The target is a helix-hairpin-helix domain-containing protein from Thiomicrorhabdus.

Target sequence, possibly a single domain: MNKSYDTLQSVPGIGPKISQKLHRLGIHHPQDLCGQDPQNLYDSYQKLVGHPVDRCLLYVFRCAVYYCETAEPEAERLKWWFWKDQRETESNPN

Starting nanobody, numbered sequentially like the target: EVQLVESGGGLVQAGGSLRLSCVASGISLAGHLLAWYRQPPGNERDWVATISRYGTSYADSVKGRFTVSRDNAKNTLYLQMNSLEPEDTATYYCWDLRHSIWGQGTLVTVSS

Here is the predicted structure of the unmutated complex.
Amino acid sequence: MNKSYDTLQSVPGIGPKISQKLHRLGIHHPQDLCGQDPQNLYDSYQKLVGHPVDRCLLYVFRCAVYYCETAEPEAERLKWWFWKDQRETESNPN
Amino acid sequence: EVQLVESGGGLVQAGGSLRLSCVASGISLAGHLLAWYRQPPGNERDWVATISRYGTSYADSVKGRFTVSRDNAKNTLYLQMNSLEPEDTATYYCWDLRHSIWGQGTLVTVSS
């Protein structure tokens, strides 16, 4: 049974609470995540609720978009904490 | 500048129909995830319908009565609302996820 493709909760890192946040952004199917910018999703959600939100939501969105855009995703990249910010200020080439 | 402008709202009796339009300027809507929301008086803004490259989705409360569509040549998103009920009374907003922008809203009032 391919029931895991019926809802956003089939996507790694997306449980009921995060699925509801995506619904508020207009996203209702995993394929709606394809082509989305995770930073834009996070910024849009903060604008929608009117206050800052924990950056872990951004990391979950990065993971979710990667998963939905990748035919053969790497297992270690399906952990949302893989997508935490890097400390770039000291080594940013630009 | 990028703008979304809704129109087509008004007063309609229960059982009636309205067609809402959302015209974009400064961007093309083709391929974007677009949605309609509504805000009933004194309530939070609720999702109504989404159109994306993969199809359409509807809130349970409007399924079978509302149809979302787009016309890329006119750069316009539509919401056809049939069999309107007093509970559909709200300000209706269009949403473009790609640019994180709302329109100004158009008021729909459904009288019994």

All structures and binding effects described here were computed, and none was measured.

The first variant, p.Leu33Asp/p.Ser52Tyr, was compared with the reference, meaning the best design so far and at this point the starting nanobody. The binder's Leu33, in CDR1, rested against the target's Gly26, Ile27 and Asp32, while Ser52 in CDR2 hydrogen-bonded to that same aspartate. The pair was predicted to weaken binding greatly, and no dependable complex emerged. A new negative charge beside the target's Asp32, or a bulky ring replacing a small hydrogen-bond donor, could each have been responsible.

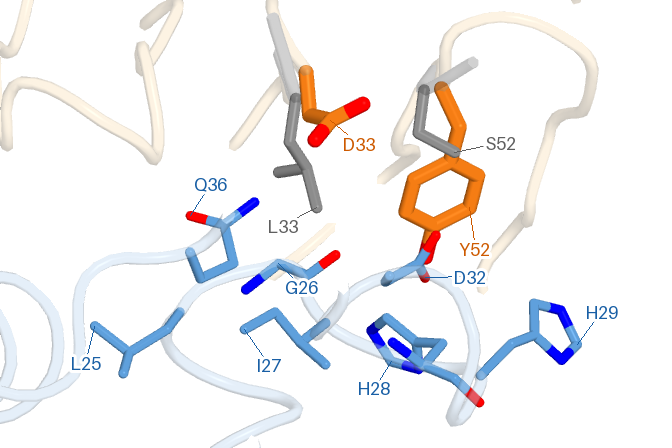
The p.Leu33Asp/p.Ser52Tyr variant overlaid on the earlier pose, with old side chains gray, new ones orange and target residues, including Gly26, Ile27 and Asp32, blue. Only one of the repeated predictions is pictured each time, with dashes for its possible hydrogen bonds; the text goes by what most predictions agree on, which may be fewer bonds.

The single edit p.Leu33Ile changed only the branching of the side chain lying on the target's Gly26, Ile27 and Asp32. The modelled interaction became much weaker, and the binder could not be placed reliably. Isoleucine is as hydrophobic as leucine but branches closer to the backbone, so shape probably mattered here.

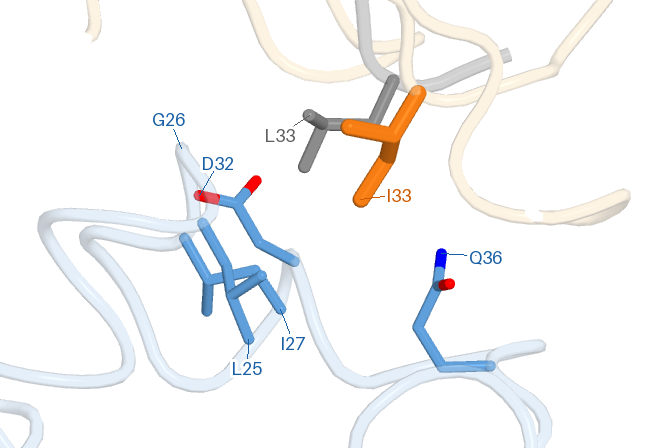
The p.Leu33Ile edit near target Gly26, Ile27 and Asp32.

In p.Thr50Arg, a long, charged residue replaced the CDR2 threonine that hydrogen-bonded to the backbone of target Gly26. This was predicted to be very harmful and left the binding geometry uncertain. A short hydroxyl reaching the target's backbone implies a close approach, which may have left no room for arginine.

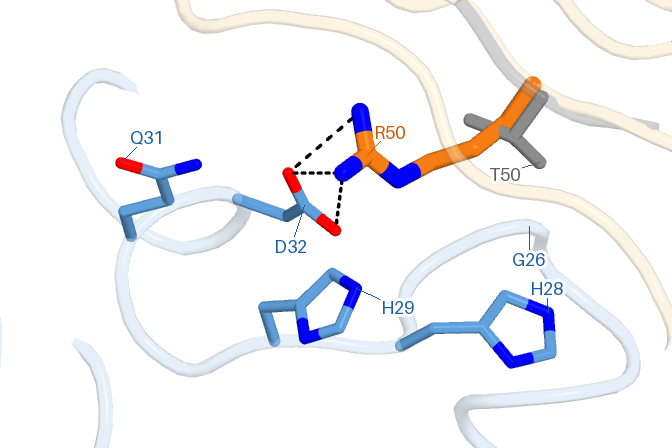
The p.Thr50Arg edit with target Gly26, His28 and His29.

Next, p.Leu33Ile/p.Arg98Thr combined isoleucine at the contact with target Gly26, Ile27 and Asp32 with an edit in CDR3, where Arg98 only grazed target Asn40. Predicted binding fell sharply, with no settled pose. Since p.Leu33Ile had done the same alone, this revealed little about the threonine.

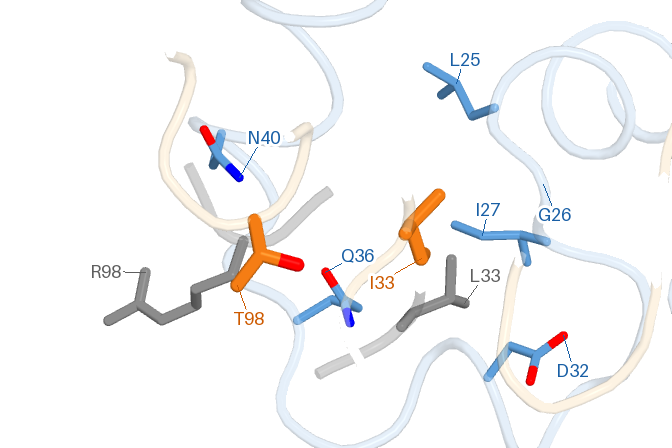
The p.Leu33Ile/p.Arg98Thr edits with target Ile27, Asp32, Gln36 and Asn40.

Two CDR3 residues changed in p.Leu97Arg/p.Ser100Thr. Leu97 lay against the target's Ile27, Gln36 and Leu41, and its backbone hydrogen-bonded to Asn40. Ser100 hydrogen-bonded to target Asn40 and Ser44 and, through its backbone, to Lys47. The variant was predicted to bind far more weakly, and its contacts could not be assigned. Putting a charge on a largely hydrophobic patch was a plausible cause, although threonine's extra methyl might also have disturbed the polar network.

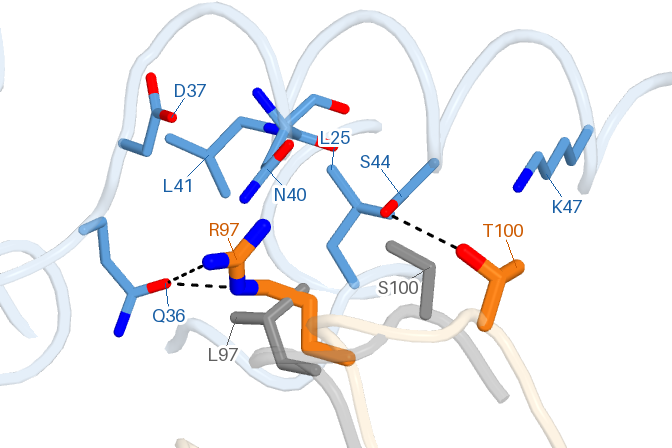
The p.Leu97Arg/p.Ser100Thr edits with target Asn40, Leu41, Ser44 and Lys47.

The variant p.Ser57Gly/p.Leu97Phe removed the CDR2 hydroxyl bonded to target His29 and put a ring where leucine met target Ile27, Gln36 and Leu41. A much weaker interaction was computed, without a trustworthy arrangement of the chains. Phenylalanine may have been too large, or the lost hydrogen bond and glycine's flexibility may have loosened CDR2.

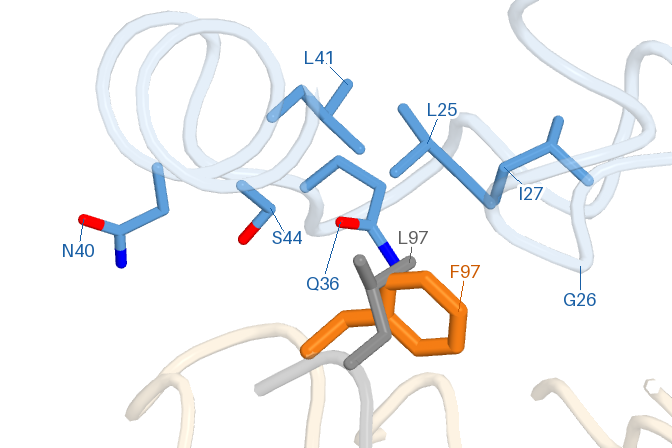
The p.Leu97Phe edit of this variant beside target Ile27, Gln36 and Leu41.

In p.Ser52Arg/p.Leu97Phe, the same replacement of the leucine on target Ile27 and Leu41 accompanied an edit to the serine bonded to target Asp32. The predicted harm was large, and the binder again found no clear position. Arginine can pair with aspartate, but only if there is room. Phenylalanine was common to this variant and the last, which made it a suspect without isolating it.

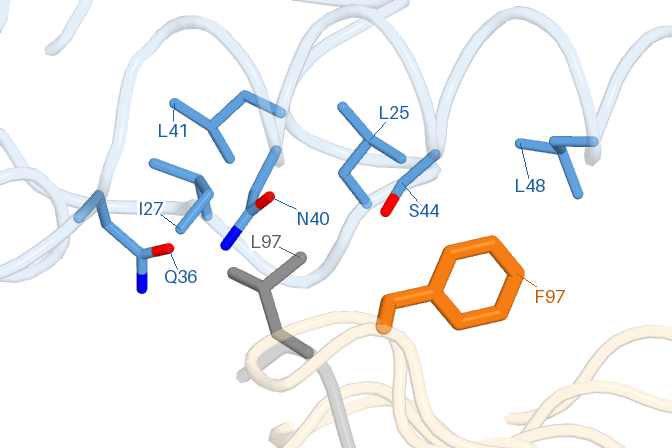
The p.Leu97Phe edit of this variant among target Leu25, Ile27 and Leu41.

With p.Trp95Tyr, one aromatic residue replaced another in CDR3. The tryptophan hydrogen-bonded to the backbone of target Leu25 and leaned on Ser44. The edit was predicted to weaken binding. Tyrosine touched target Leu25 but kept neither original contact, and the binder's Leu33 lost touch with target Ile27. In this pose, the indole's breadth and the position of its NH both seemed useful.

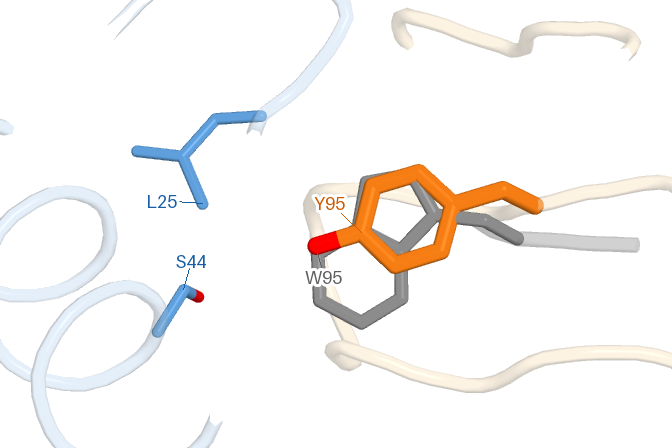
The p.Trp95Tyr edit with target Leu25 and Ser44.

A smaller ring, p.Trp95His, then replaced the same tryptophan between target Leu25 and Ser44. The modelled interaction grew far weaker, and no credible pose remained. Histidine also offers a ring NH, but it was probably too short and polar to do the indole's job.

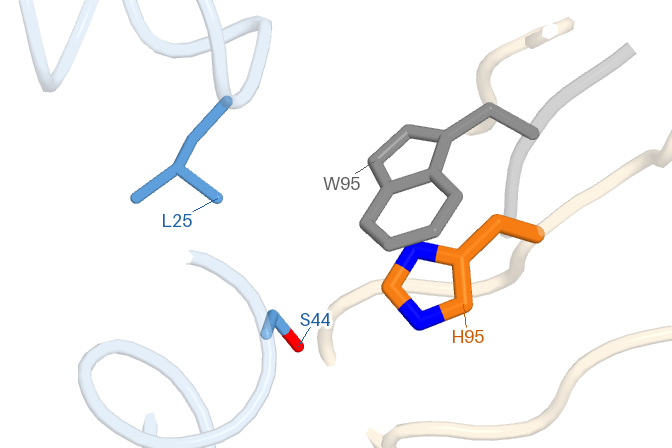
The p.Trp95His edit with target Leu25 and Ser44.

The edit p.Arg53Glu reversed the charge of a CDR2 residue that merely brushed target Cys34. It was predicted to strengthen binding, and this variant became the reference. Glutamate made no lasting contact with the target, so direct contacts did not explain the gain. An effect on overall charge or loop conformation was possible.

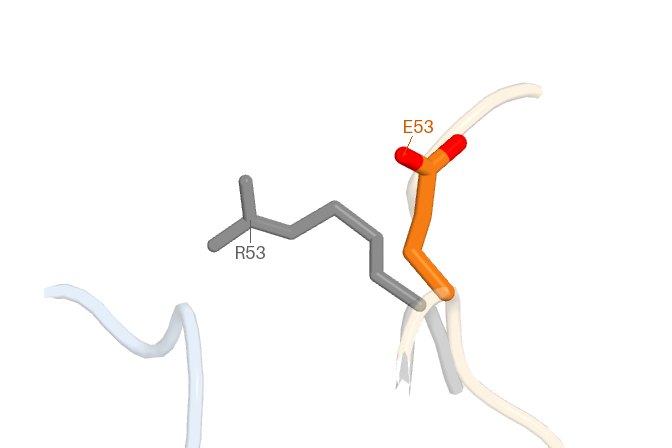
The p.Arg53Glu edit, with the old binder overlaid on the new pose and no target residue near enough to draw.

On that background came p.Tyr54Ile/p.Ser57Arg, both in CDR2. Tyr54 lay on the target's Gln31 and Cys34, and Ser57 now simply rested on His29. Together the edits were predicted to be very harmful. Yet Ile54 contacted target His29, Gln31 and Asp32, while Arg57 contacted His28 and His29 and formed a salt bridge with Asp32. Those contacts gave no obvious explanation, though losing tyrosine's broad face may have been costly.

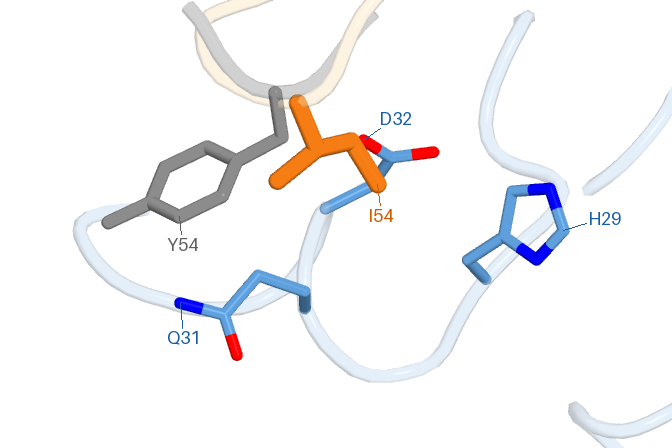
The p.Tyr54Ile edit near target His29, Gln31 and Asp32, with the old binder overlaid on the new pose.

In p.Ser57Arg/p.His99Asn, the serine on target His29 changed along with a CDR3 histidine that had no consistent target contact. The modelled interaction got stronger, and both edits entered the reference. Arg57 lay against target His29, hydrogen-bonded to His29 and Gln31, and made a salt bridge with Asp32, whereas Asn99 just skimmed Lys47. Arginine's reach and charge appeared to suit this polar loop, though neither edit was tested alone. The result also cast suspicion on Ile54 in the preceding variant.

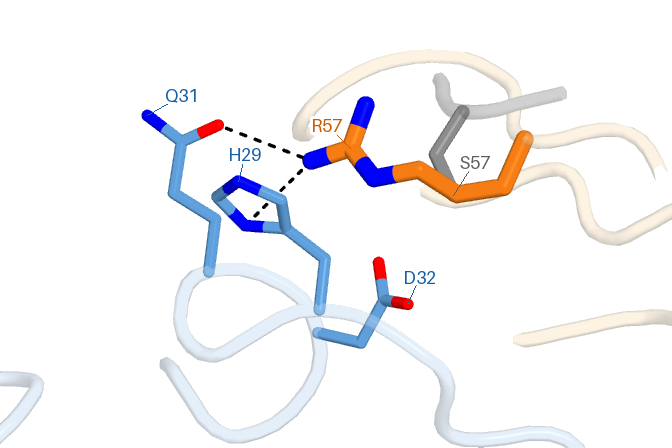
The p.Ser57Arg edit with target His29, Gln31 and Asp32.

Two CDR2 hydroxyls disappeared in p.Thr50Gly/p.Ser52Ala. Thr50 still bonded to the backbone of target Gly26, while Ser52 by now touched Asp32 only lightly. Binding was predicted to weaken severely, and the complex was poorly defined. Since both enlarging and removing the side chain at position 50 had accompanied large losses, threonine's size and hydroxyl likely mattered, although Ala52 could have contributed.

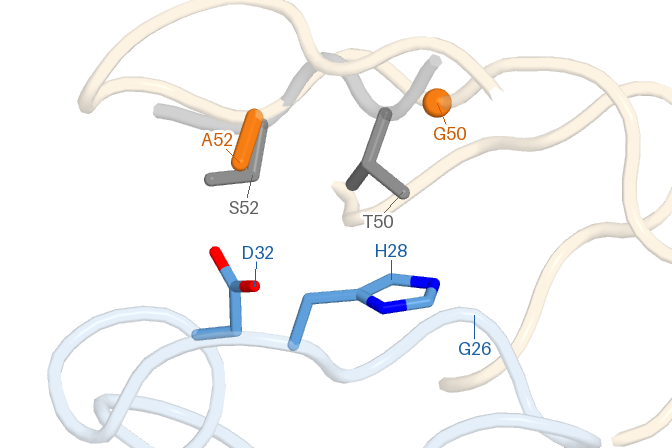
The p.Thr50Gly/p.Ser52Ala edits with target Gly26, His28 and Asp32.

The variant p.Leu33Trp/p.Tyr54Trp enlarged both the leucine against target Gly26 and Asp32 and the tyrosine against Gln31 and Cys34. The computed interaction was far weaker, with no convincing placement of the binder. Crowding was a reasonable guess, especially at position 33, where even isoleucine had been poorly tolerated.

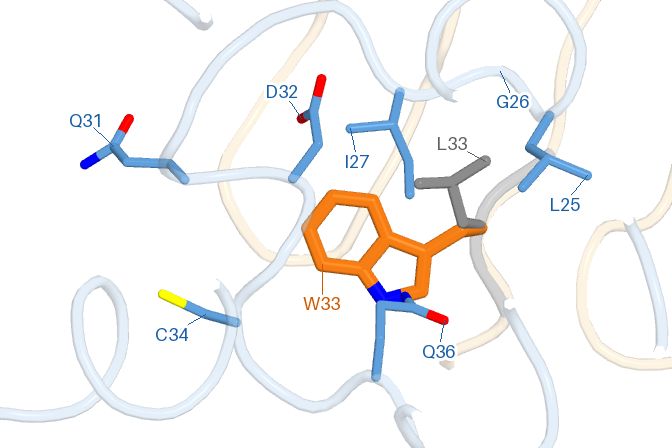
The p.Leu33Trp edit overlaid on the earlier pose, near target Gly26, Ile27 and Asp32.

In p.Arg98Tyr, an aromatic ring replaced the CDR3 arginine at the fringe of target Asn40. This was predicted to be harmful. Tyr98 hydrogen-bonded to Asn40 through its backbone, but the ring gained no contact of its own, and the cause of the decline was unclear.

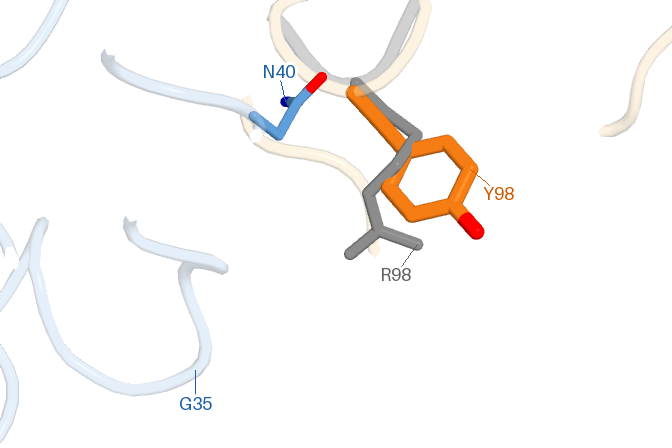
The p.Arg98Tyr edit with target Gly35 and Asn40.

The edit p.Leu97His altered a leucine that now sat among the target's Leu25, Ile27 and Leu41, with its backbone bonded to Asn40. It was predicted to weaken binding greatly, and the pose became unreliable. This variant isolated position 97 and suggested that a polar ring was a poor match for three aliphatic neighbours.

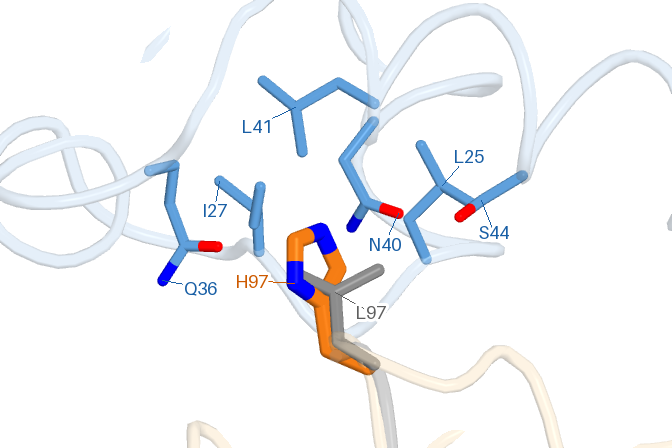
The p.Leu97His variant overlaid on the earlier pose, with target Leu25, Ile27 and Leu41.

Both side chains shrank in p.Arg57Asn/p.Leu97Ala. Arg57 engaged target His29, Gln31 and Asp32, and Leu97 covered target Leu25, Ile27 and Leu41. The modelled interaction weakened drastically, leaving no pose firm enough to interpret. Asparagine cannot form a salt bridge and alanine covers little hydrophobic surface, so either loss might have sufficed.

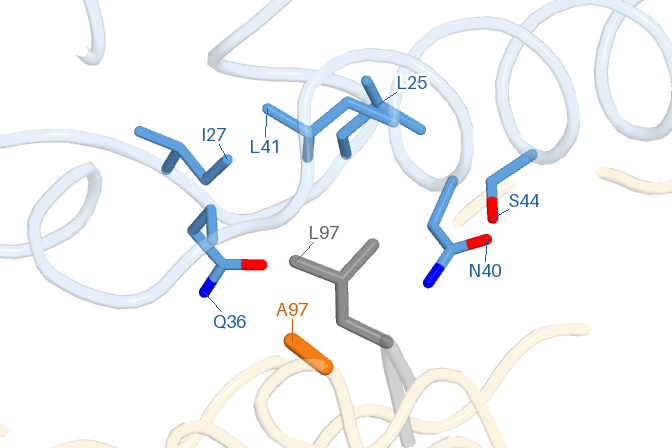
The p.Leu97Ala edit of this variant with target Leu25, Ile27 and Leu41.

In p.Trp95Ala/p.Arg98Thr, alanine replaced the tryptophan that lay on target Leu25 and bonded to its backbone, and threonine replaced the arginine grazing target Asn40. The pair was predicted to be helpful and became the reference. The binder shifted on the target. Ala95 made no persistent contact, while Thr98 hydrogen-bonded to target Gln36 and, by its backbone, to Asn40. The binder's framework Tyr37 gave up backbone bonds to target His23 and Arg24, and instead lay on Leu25 and bonded to its backbone. The binder's Leu33 traded target Gly26 for Gln36.

Tyr37 had thus taken over the tryptophan's contacts. Perhaps removing the ring altogether allowed a new fit, whereas tyrosine and histidine had been poor substitutes in the old one. The gain could not be credited to either edit alone.

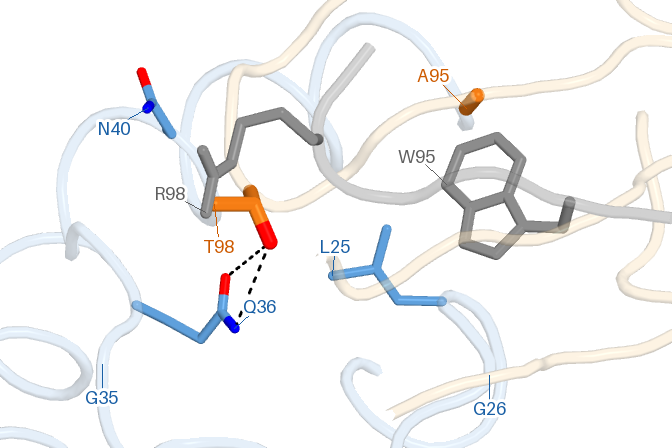
The p.Trp95Ala/p.Arg98Thr edits with target Leu25, Gln36 and Asn40.

That variant was the best overall. It carried p.Arg53Glu/p.Ser57Arg/p.Trp95Ala/p.Arg98Thr/p.His99Asn, had a confidently modelled interface, and was predicted to bind far more strongly than the starting nanobody.

Final sequence: EVQLVESGGGLVQAGGSLRLSCVASGISLAGHLLAWYRQPPGNERDWVATISEYGTRYADSVKGRFTVSRDNAKNTLYLQMNSLEPEDTATYYCADLTNSIWGQGTLVTVSS

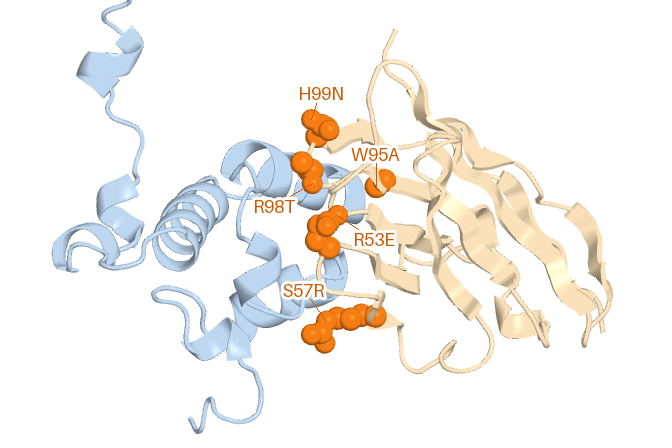
The whole final complex, with the target pale blue, the binder pale orange and the side chains differing from the start as orange spheres.

Against this target, the predictions favored a closely fitted surface built from both loops and framework. Along the target's loop from Gly26 to His29 and the adjoining Gln31 and Asp32, they favored leucine at binder position 33, short hydroxyl side chains at 50 and 52 to bond with the Gly26 backbone and Asp32, and tyrosine at 54 over Gln31. Arginine suited position 57, although in the final pose it lay against target His28 and His29 without its earlier salt bridge. Glutamate was preferred to arginine at 53, for no evident structural reason.

In CDR3, the predictions favored small polar residues, with Thr98 bonding to target Gln36 and Asn40, and Ser100 to Ser44 and Lys47. Alanine at 95 was supported only together with Thr98. Leucine remained the safest choice at 97, since every variant replacing it fared much worse, though it was not among the final pose's main contacts.

The framework, never edited, supplied three aromatic residues: Tyr37 on target Leu25 and Leu48, Trp47 on Leu25, Gly26 and His28, and Trp102 on Ser44, Lys47 and Leu48. The binder's Glu44 formed a salt bridge with target Arg24, which also bonded to the backbone of binder Arg45.

The predictions argued against reshaping Leu33, putting a long charged residue at 50, using a smaller ring at 95 or tyrosine at 98, and placing a polar ring at 97. On the weaker evidence of paired edits, they also discouraged bulk at 52, stripping the hydroxyls from 50 and 52, and replacing Tyr54.